# Interface mutations in a minibinder against a DUF952 protein

The target is a DUF952 domain-containing protein from Gammaproteobacteria.

Target sequence: MPPDYDYVYHLVQARLWEPVVENDGTYYPPTYDADGFTHATANPAALMNVANHFYKDVDGKWYCLRMTEESLAATGVATIWEGTAPVGDKEPDFEGSDVELFPHILGGIKPAAVLEVLPVQRGEDGTFLAVPGVTD

Starting binder sequence: QRERRMRRLRRELERLMKQVQIVLQQLEEAEENGVSPRVFRILYRALRSLLRRLAFAERELERAEQ

Backbone model:
Amino acid sequence: MPPDYDYVYHLVQARLWEPVVENDGTYYPPTYDADGFTHATANPAALMNVANHFYKDVDGKWYCLRMTEESLAATGVATIWEGTAPVGDKEPDFEGSDVELFPHILGGIKPAAVLEVLPVQRGEDGTFLAVPGVTD
Amino acid sequence: QRERRMRRLRRELERLMKQVQIVLQQLEEAEENGVSPRVFRILYRALRSLLRRLAFAERELERAEQ
């Protein structure tokens, strides 16, 4: 059975998300063509580990998108729960990656699926520090 | 405890059925639009996974009712 979490989270570059909202489009992460689905995280304790493992080198402002299986389903997109998988060419060998199922979103993210857009705090060296109201 | 477990299993079945419905709709759209073999592989794998979980949840609910 999948973990009993309240939400499904996706970390997205602000510069990629903002135009999607403006145009009422569908967001696909840059690695979507390689992965075949949109990676997500449900466990708040894992969120910054995922961020720092996969995205620390990607500069700029990031958002955390708050969703549910239900809000995604309402936009015609299924969510399945599987073991971790590579994000692009990066292996998922971060702490806790092999003991927990993660949500995999089978499609892009429409603004209508997003319940809340949350800020992501970063340090001067690019380290992802927190998502207030999620990781604290 | 038995009653609480049964309620949980019924909710899980409902969730899984909804996800199966969405995947089937995605497969239908993929057939209409002529997507790559990779997309079909991902969707069929997802369907198989959901159906396995459905079968397990049904079996567990059956046990809890006995």

All structures and binding changes described here are computed predictions, not laboratory measurements.

## Polar side chains on helix 1

The first mutant combines E12W and Q26A on binder helix 1. E12 lies against target M1 and P2, while Q26 hydrogen-bonds to the backbone of target A78 and L106. Predicted binding deteriorates sharply, so the starting design is kept. W12 touches the same two residues, but A26 makes no stable contact. The lost hydrogen bonds are a plausible cause, though the two mutations are not separated.

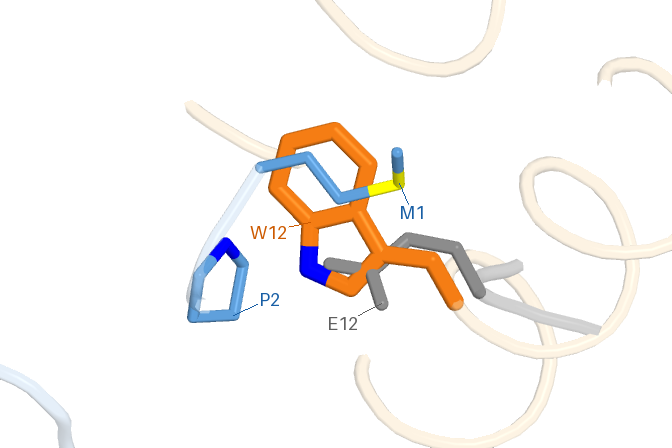
Binder E12W beside target M1 and P2, with the old side chain gray, the new one orange and target residues blue. In every panel, a dashed line is a polar contact in that particular model; the discussion ignores those that don't recur across predictions.

Q19F replaces a helix 1 glutamine that hydrogen-bonds to the backbone of target T79. The mutant is predicted to be far less able to bind and is dropped. It cannot be placed reliably on the target, perhaps because phenylalanine adds bulk and cannot supply that bond.

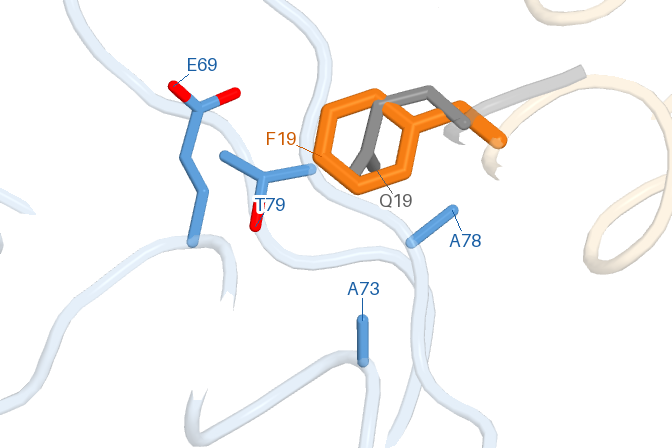
Binder Q19F with target E69, A73, A78 and T79.

## The contact face of helix 2

R38Y alters a helix 2 arginine that hydrogen-bonds to the backbone of target loop residues A34 and D35. The modelled interaction keeps about the same strength, and the mutation is not retained. Y38 preserves both bonds and also rests on target G36, suggesting that this backbone accepts partners other than arginine.

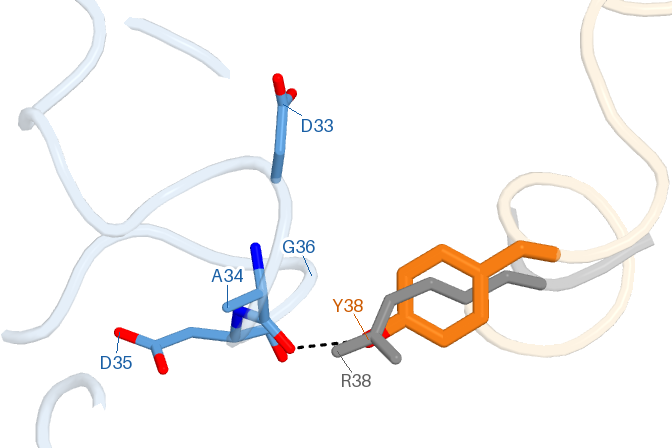
Binder R38Y with target D33, A34, D35 and G36.

R45Y and A46E change adjacent helix 2 residues: R45 forms a salt bridge with target E82, and A46 sits against target I80. The pair is expected to weaken binding greatly and is discarded. No dependable bound arrangement emerges. Removing the salt bridge while placing a carboxylate beside a hydrophobic residue could explain this, but either mutation might dominate.

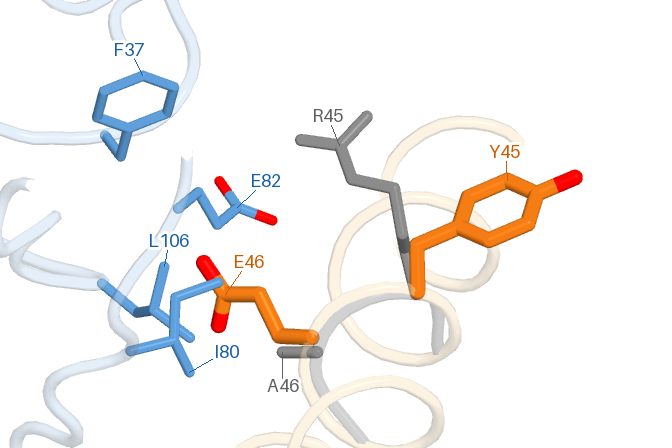
Binder R45Y and A46E, overlaid on the earlier design's pose, with target F37, I80, E82 and L106.

L43F enlarges the helix 2 side chain that meets target L106. Predicted binding improves, making this the best design so far. F43 still contacts L106, and binder R38 gains a hydrogen bond to the backbone of target D33. The aromatic ring may cover the target leucine more fully.

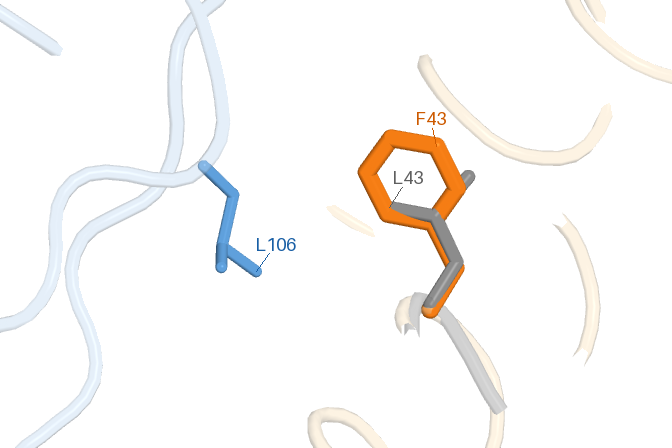
Binder L43F beside target L106.

## Both helices and the connecting loop

The next mutant pairs I22W on helix 1 with I42V on helix 2. I22 nestles among target A73, G76, V77 and A78, and I42 touches target G36. The binder is predicted to become much less able to bind, and this mutant is set aside. Its position on the target is uncertain. Tryptophan may be too large for the space around position 22, although this mutant does not isolate it.

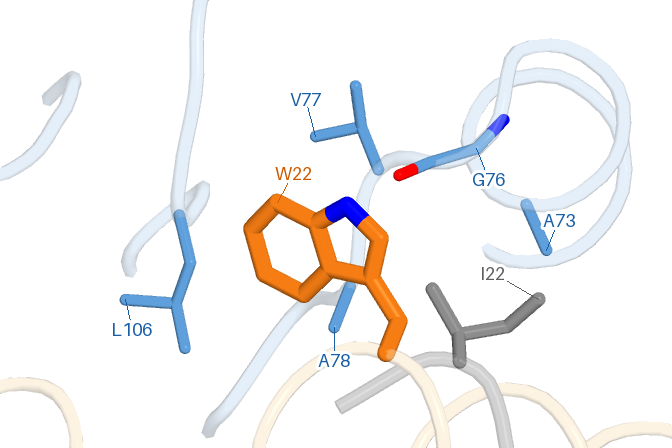
Binder I22W with target A73, G76, V77, A78 and L106.

S36K, in the binder's loop, and S49T, on helix 2, replace serines with no persistent target contact. The computed interaction gains strength over the best design so far, and both mutations join L43F. T49 now meets target I80, which binder A46 ceases to touch, while K36 finds no stable partner. Threonine's extra methyl group may suit the hydrophobic I80, but a longer-range electrostatic contribution from the lysine is also possible.

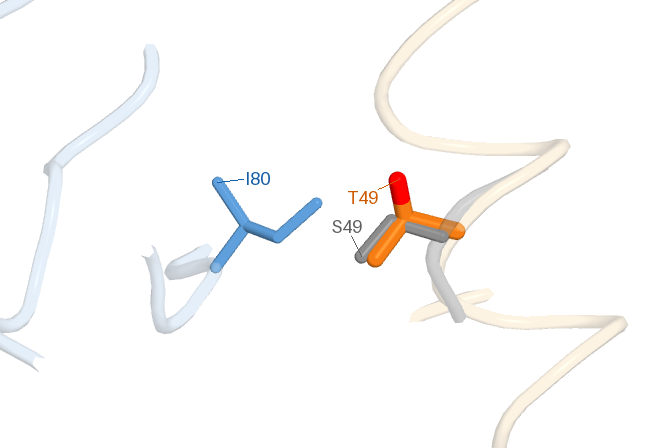
Binder S49T beside target I80.

## The target's N-terminus and acidic patch

L9Q puts a polar residue in place of a helix 1 leucine that touches target M1. It is expected to leave binding essentially unchanged and is not adopted. Q9 loses the contact, which suggests that it contributes little.

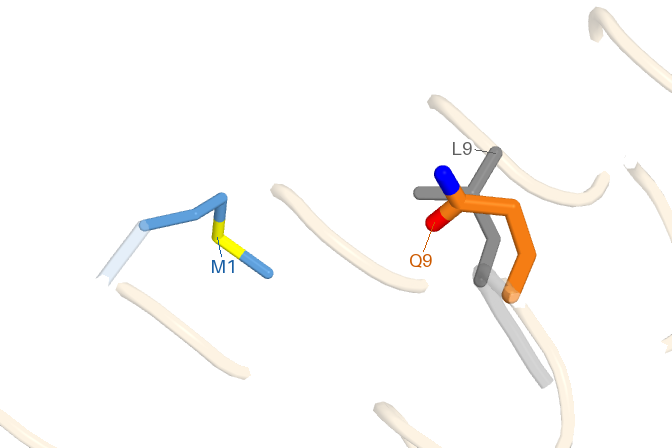
Binder L9Q beside target M1.

E12R reverses the charge of a binder residue lying against target M1, while R38L replaces the arginine now bonded to the backbone of target D33 and A34. Predicted binding stays about level, and neither is kept. R12 contacts target P2, and L38 contacts target G36. Binder R15 gains a salt bridge to target D4 but loses its packing against target E69, and binder A46 regains target I80. These gains and losses may offset each other.

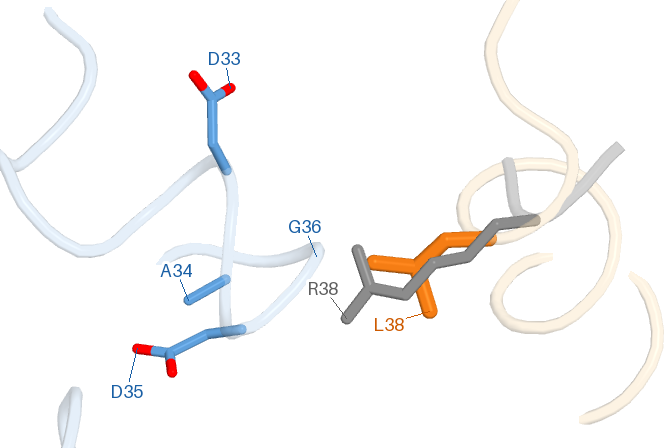
Binder R38L with target D33, A34, D35 and G36.

L9I and K18H both fall on helix 1, where L9 contacts target M1 and K18 grazes target A73. The mutant is predicted to bind about as well as the best design so far, which stays in place. I9 no longer holds M1, and H18 only brushes A73, consistent with both positions being peripheral.

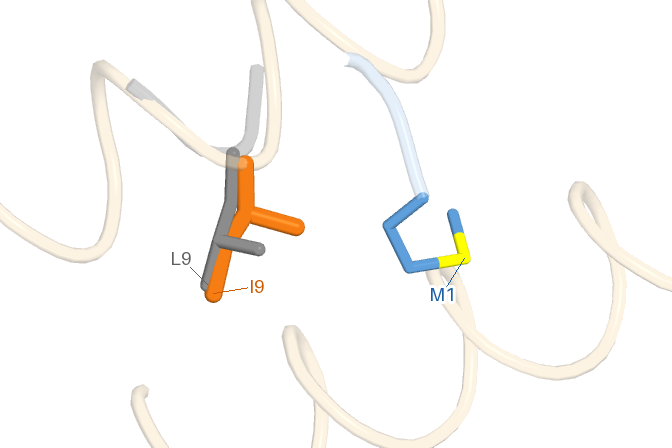
Binder L9I beside target M1.

L9H exchanges the same leucine next to target M1 for histidine. The modelled interaction holds roughly its previous strength, so leucine stays. H9 has no lasting target contact, while binder R15 picks up target P2. Position 9 again appears to matter little.

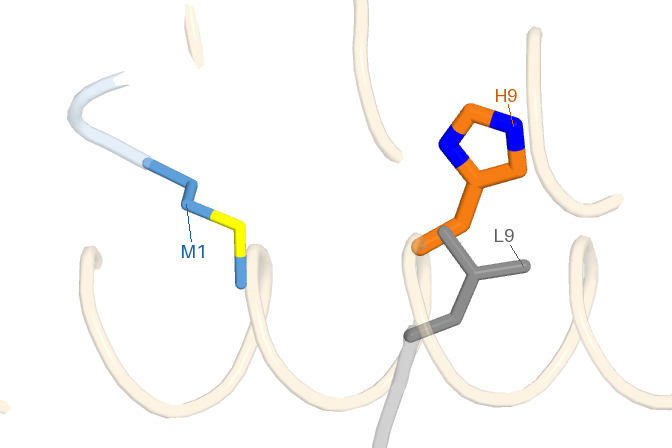
Binder L9H beside target M1.

## Around the target's strand and neighboring loops

I22F introduces an aromatic ring where the binder's isoleucine fits against target A73, G76, V77 and A78. It is expected to weaken binding severely and is rejected. The mutant has no well-defined placement on the target. Together with the tryptophan mutant, this single change suggests that the site has little room for a large ring.

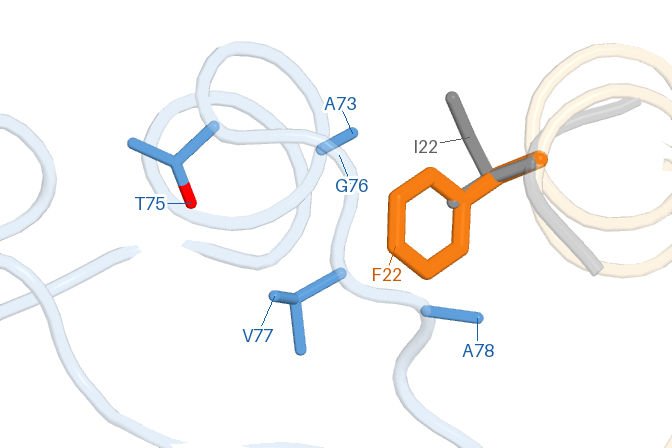
Binder I22F, overlaid on the earlier design's pose, with target A73, T75, G76, V77 and A78.

K18L alters the lysine skimming target A73, and R53T replaces a helix 2 arginine that hydrogen-bonds to the backbone of target W81. Predicted binding remains much the same, and the pair is not carried forward. L18 settles against A73, while T53 trades the backbone bond for contact with target P2. Binder E12 and F56 gain target P2 and M1, respectively, and binder A46 takes over from T49 at target I80. The added packing may compensate for the missing bond.

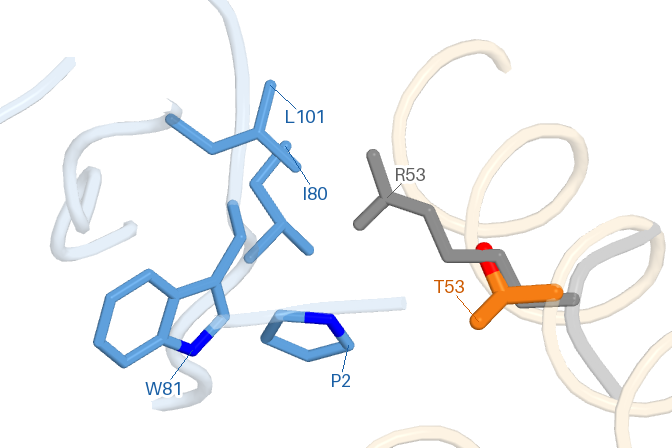
Binder R53T with target P2, I80, W81 and L101.

R38K and I42V shorten two helix 2 side chains. R38 bonds to the backbone of target D33 and A34, and I42 rests on target G36. The binder is predicted to become better able to bind, and both mutations enter the best design so far. K38 lies against target D35, and V42 touches target G36 and F37. On helix 1, Q19 gains packing and a hydrogen bond with target E69, R15 reaches target P2, and Q26 loses its packing against target G76. The smaller residues may let the binder seat differently, though neither can be credited alone.

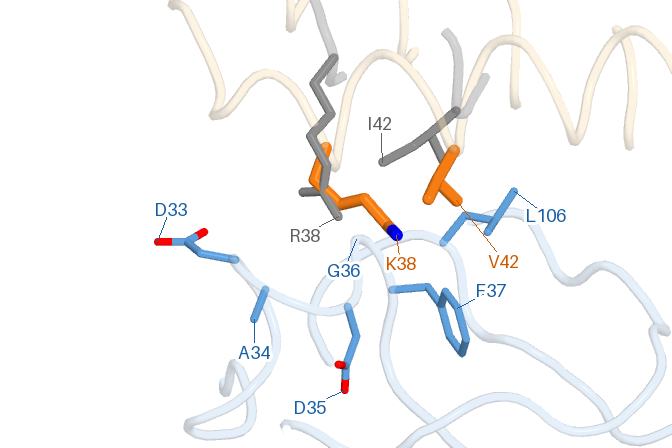
Binder R38K and I42V with target D33, A34, D35, G36, F37 and L106.

## Helix 1 opposite target E69

M17Q and Q19F are combined on helix 1. M17 has no regular target partner, whereas Q19 now hydrogen-bonds to both target E69 and the T79 backbone. The computed interaction loses strength, and the mutant is dropped. Q17 makes no stable contact, and F19 leans on target E69 and A78 without either bond. Binder Q26 loses its bond to A78, binder R15 loses its packing against E69, and binder A46 shifts from target I80 to L106. Disruption of the hydrogen bonds around position 19 is the likeliest explanation.

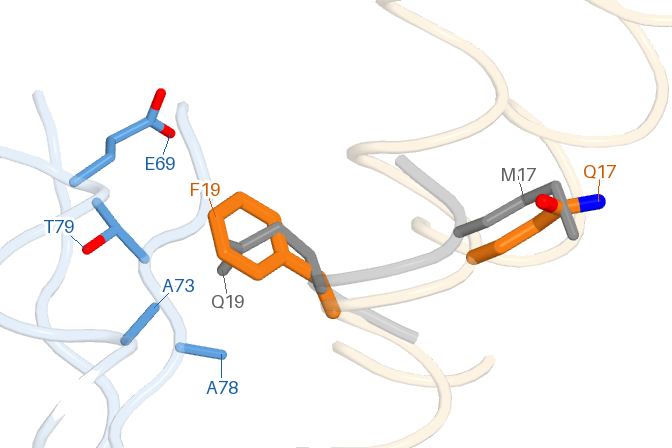
Binder Q19F and M17Q with target E69, A73, A78 and T79.

R8K, at a helix 1 residue touching target M1, is paired with Q19F, at the glutamine bonded to target E69 and T79. The pair is expected to weaken binding and is not retained. K8 keeps the M1 contact, and F19 again lies on target E69 and A78. Binder R15 and Q26 lose the same contacts as in the preceding mutant, pointing to the shared Q19F as the probable cause.

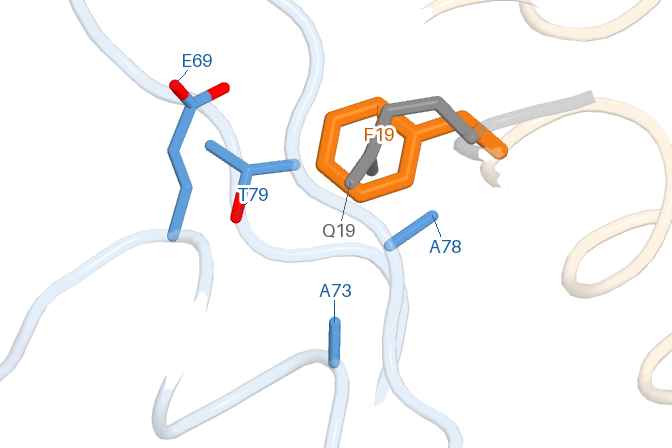
Binder Q19F near target E69, A73, A78 and T79.

## What the target asks of a binder

The best design overall carries S36K, R38K, I42V, L43F and S49T. It is predicted to bind far better than the starting design, and its interface is modelled with confidence.

Final binder sequence: QRERRMRRLRRELERLMKQVQIVLQQLEEAEENGVKPKVFRVFYRALRTLLRRLAFAERELERAEQ

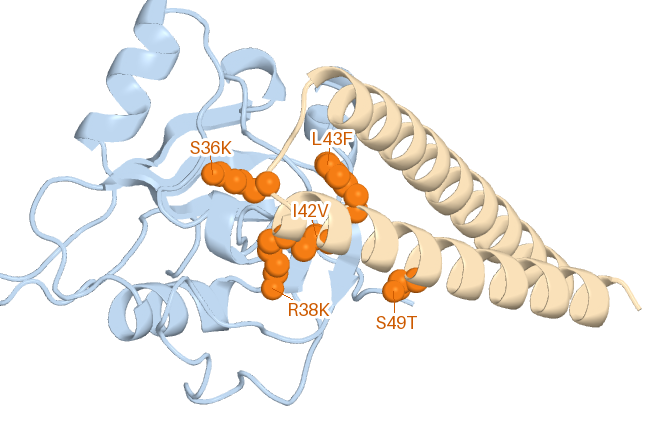
The whole final complex, with the target pale blue, the binder pale orange and side chains that differ from the start shown as orange spheres.

On binder helix 1, the predictions favor a medium-sized aliphatic residue flanked by hydrogen-bonding side chains. I22 fits against target A73 and G76–A78, Q19 bonds to target E69 and the T79 backbone, and Q26 bonds to the backbone of target G76, A78 and L106. Aromatic rings at 19 or 22 are disfavored, as is probably alanine at 26, which appears only in a double mutant.

On helix 2, they favor phenylalanine at 43 against target L106 and the K38/V42 pair against target D35–F37. Small residues at 46 and 49 cover target I80, with T49 favored jointly with loop residue K36, which touches target D33 in the final complex. Binder R15 and R45 form salt bridges with target E69 and E82, respectively, and losing R45 while making position 46 acidic is best avoided. Binder positions 9, 18 and 53 tolerate the substitutions tried, and extra contacts with the target's N-terminus bring no clear predicted benefit of their own.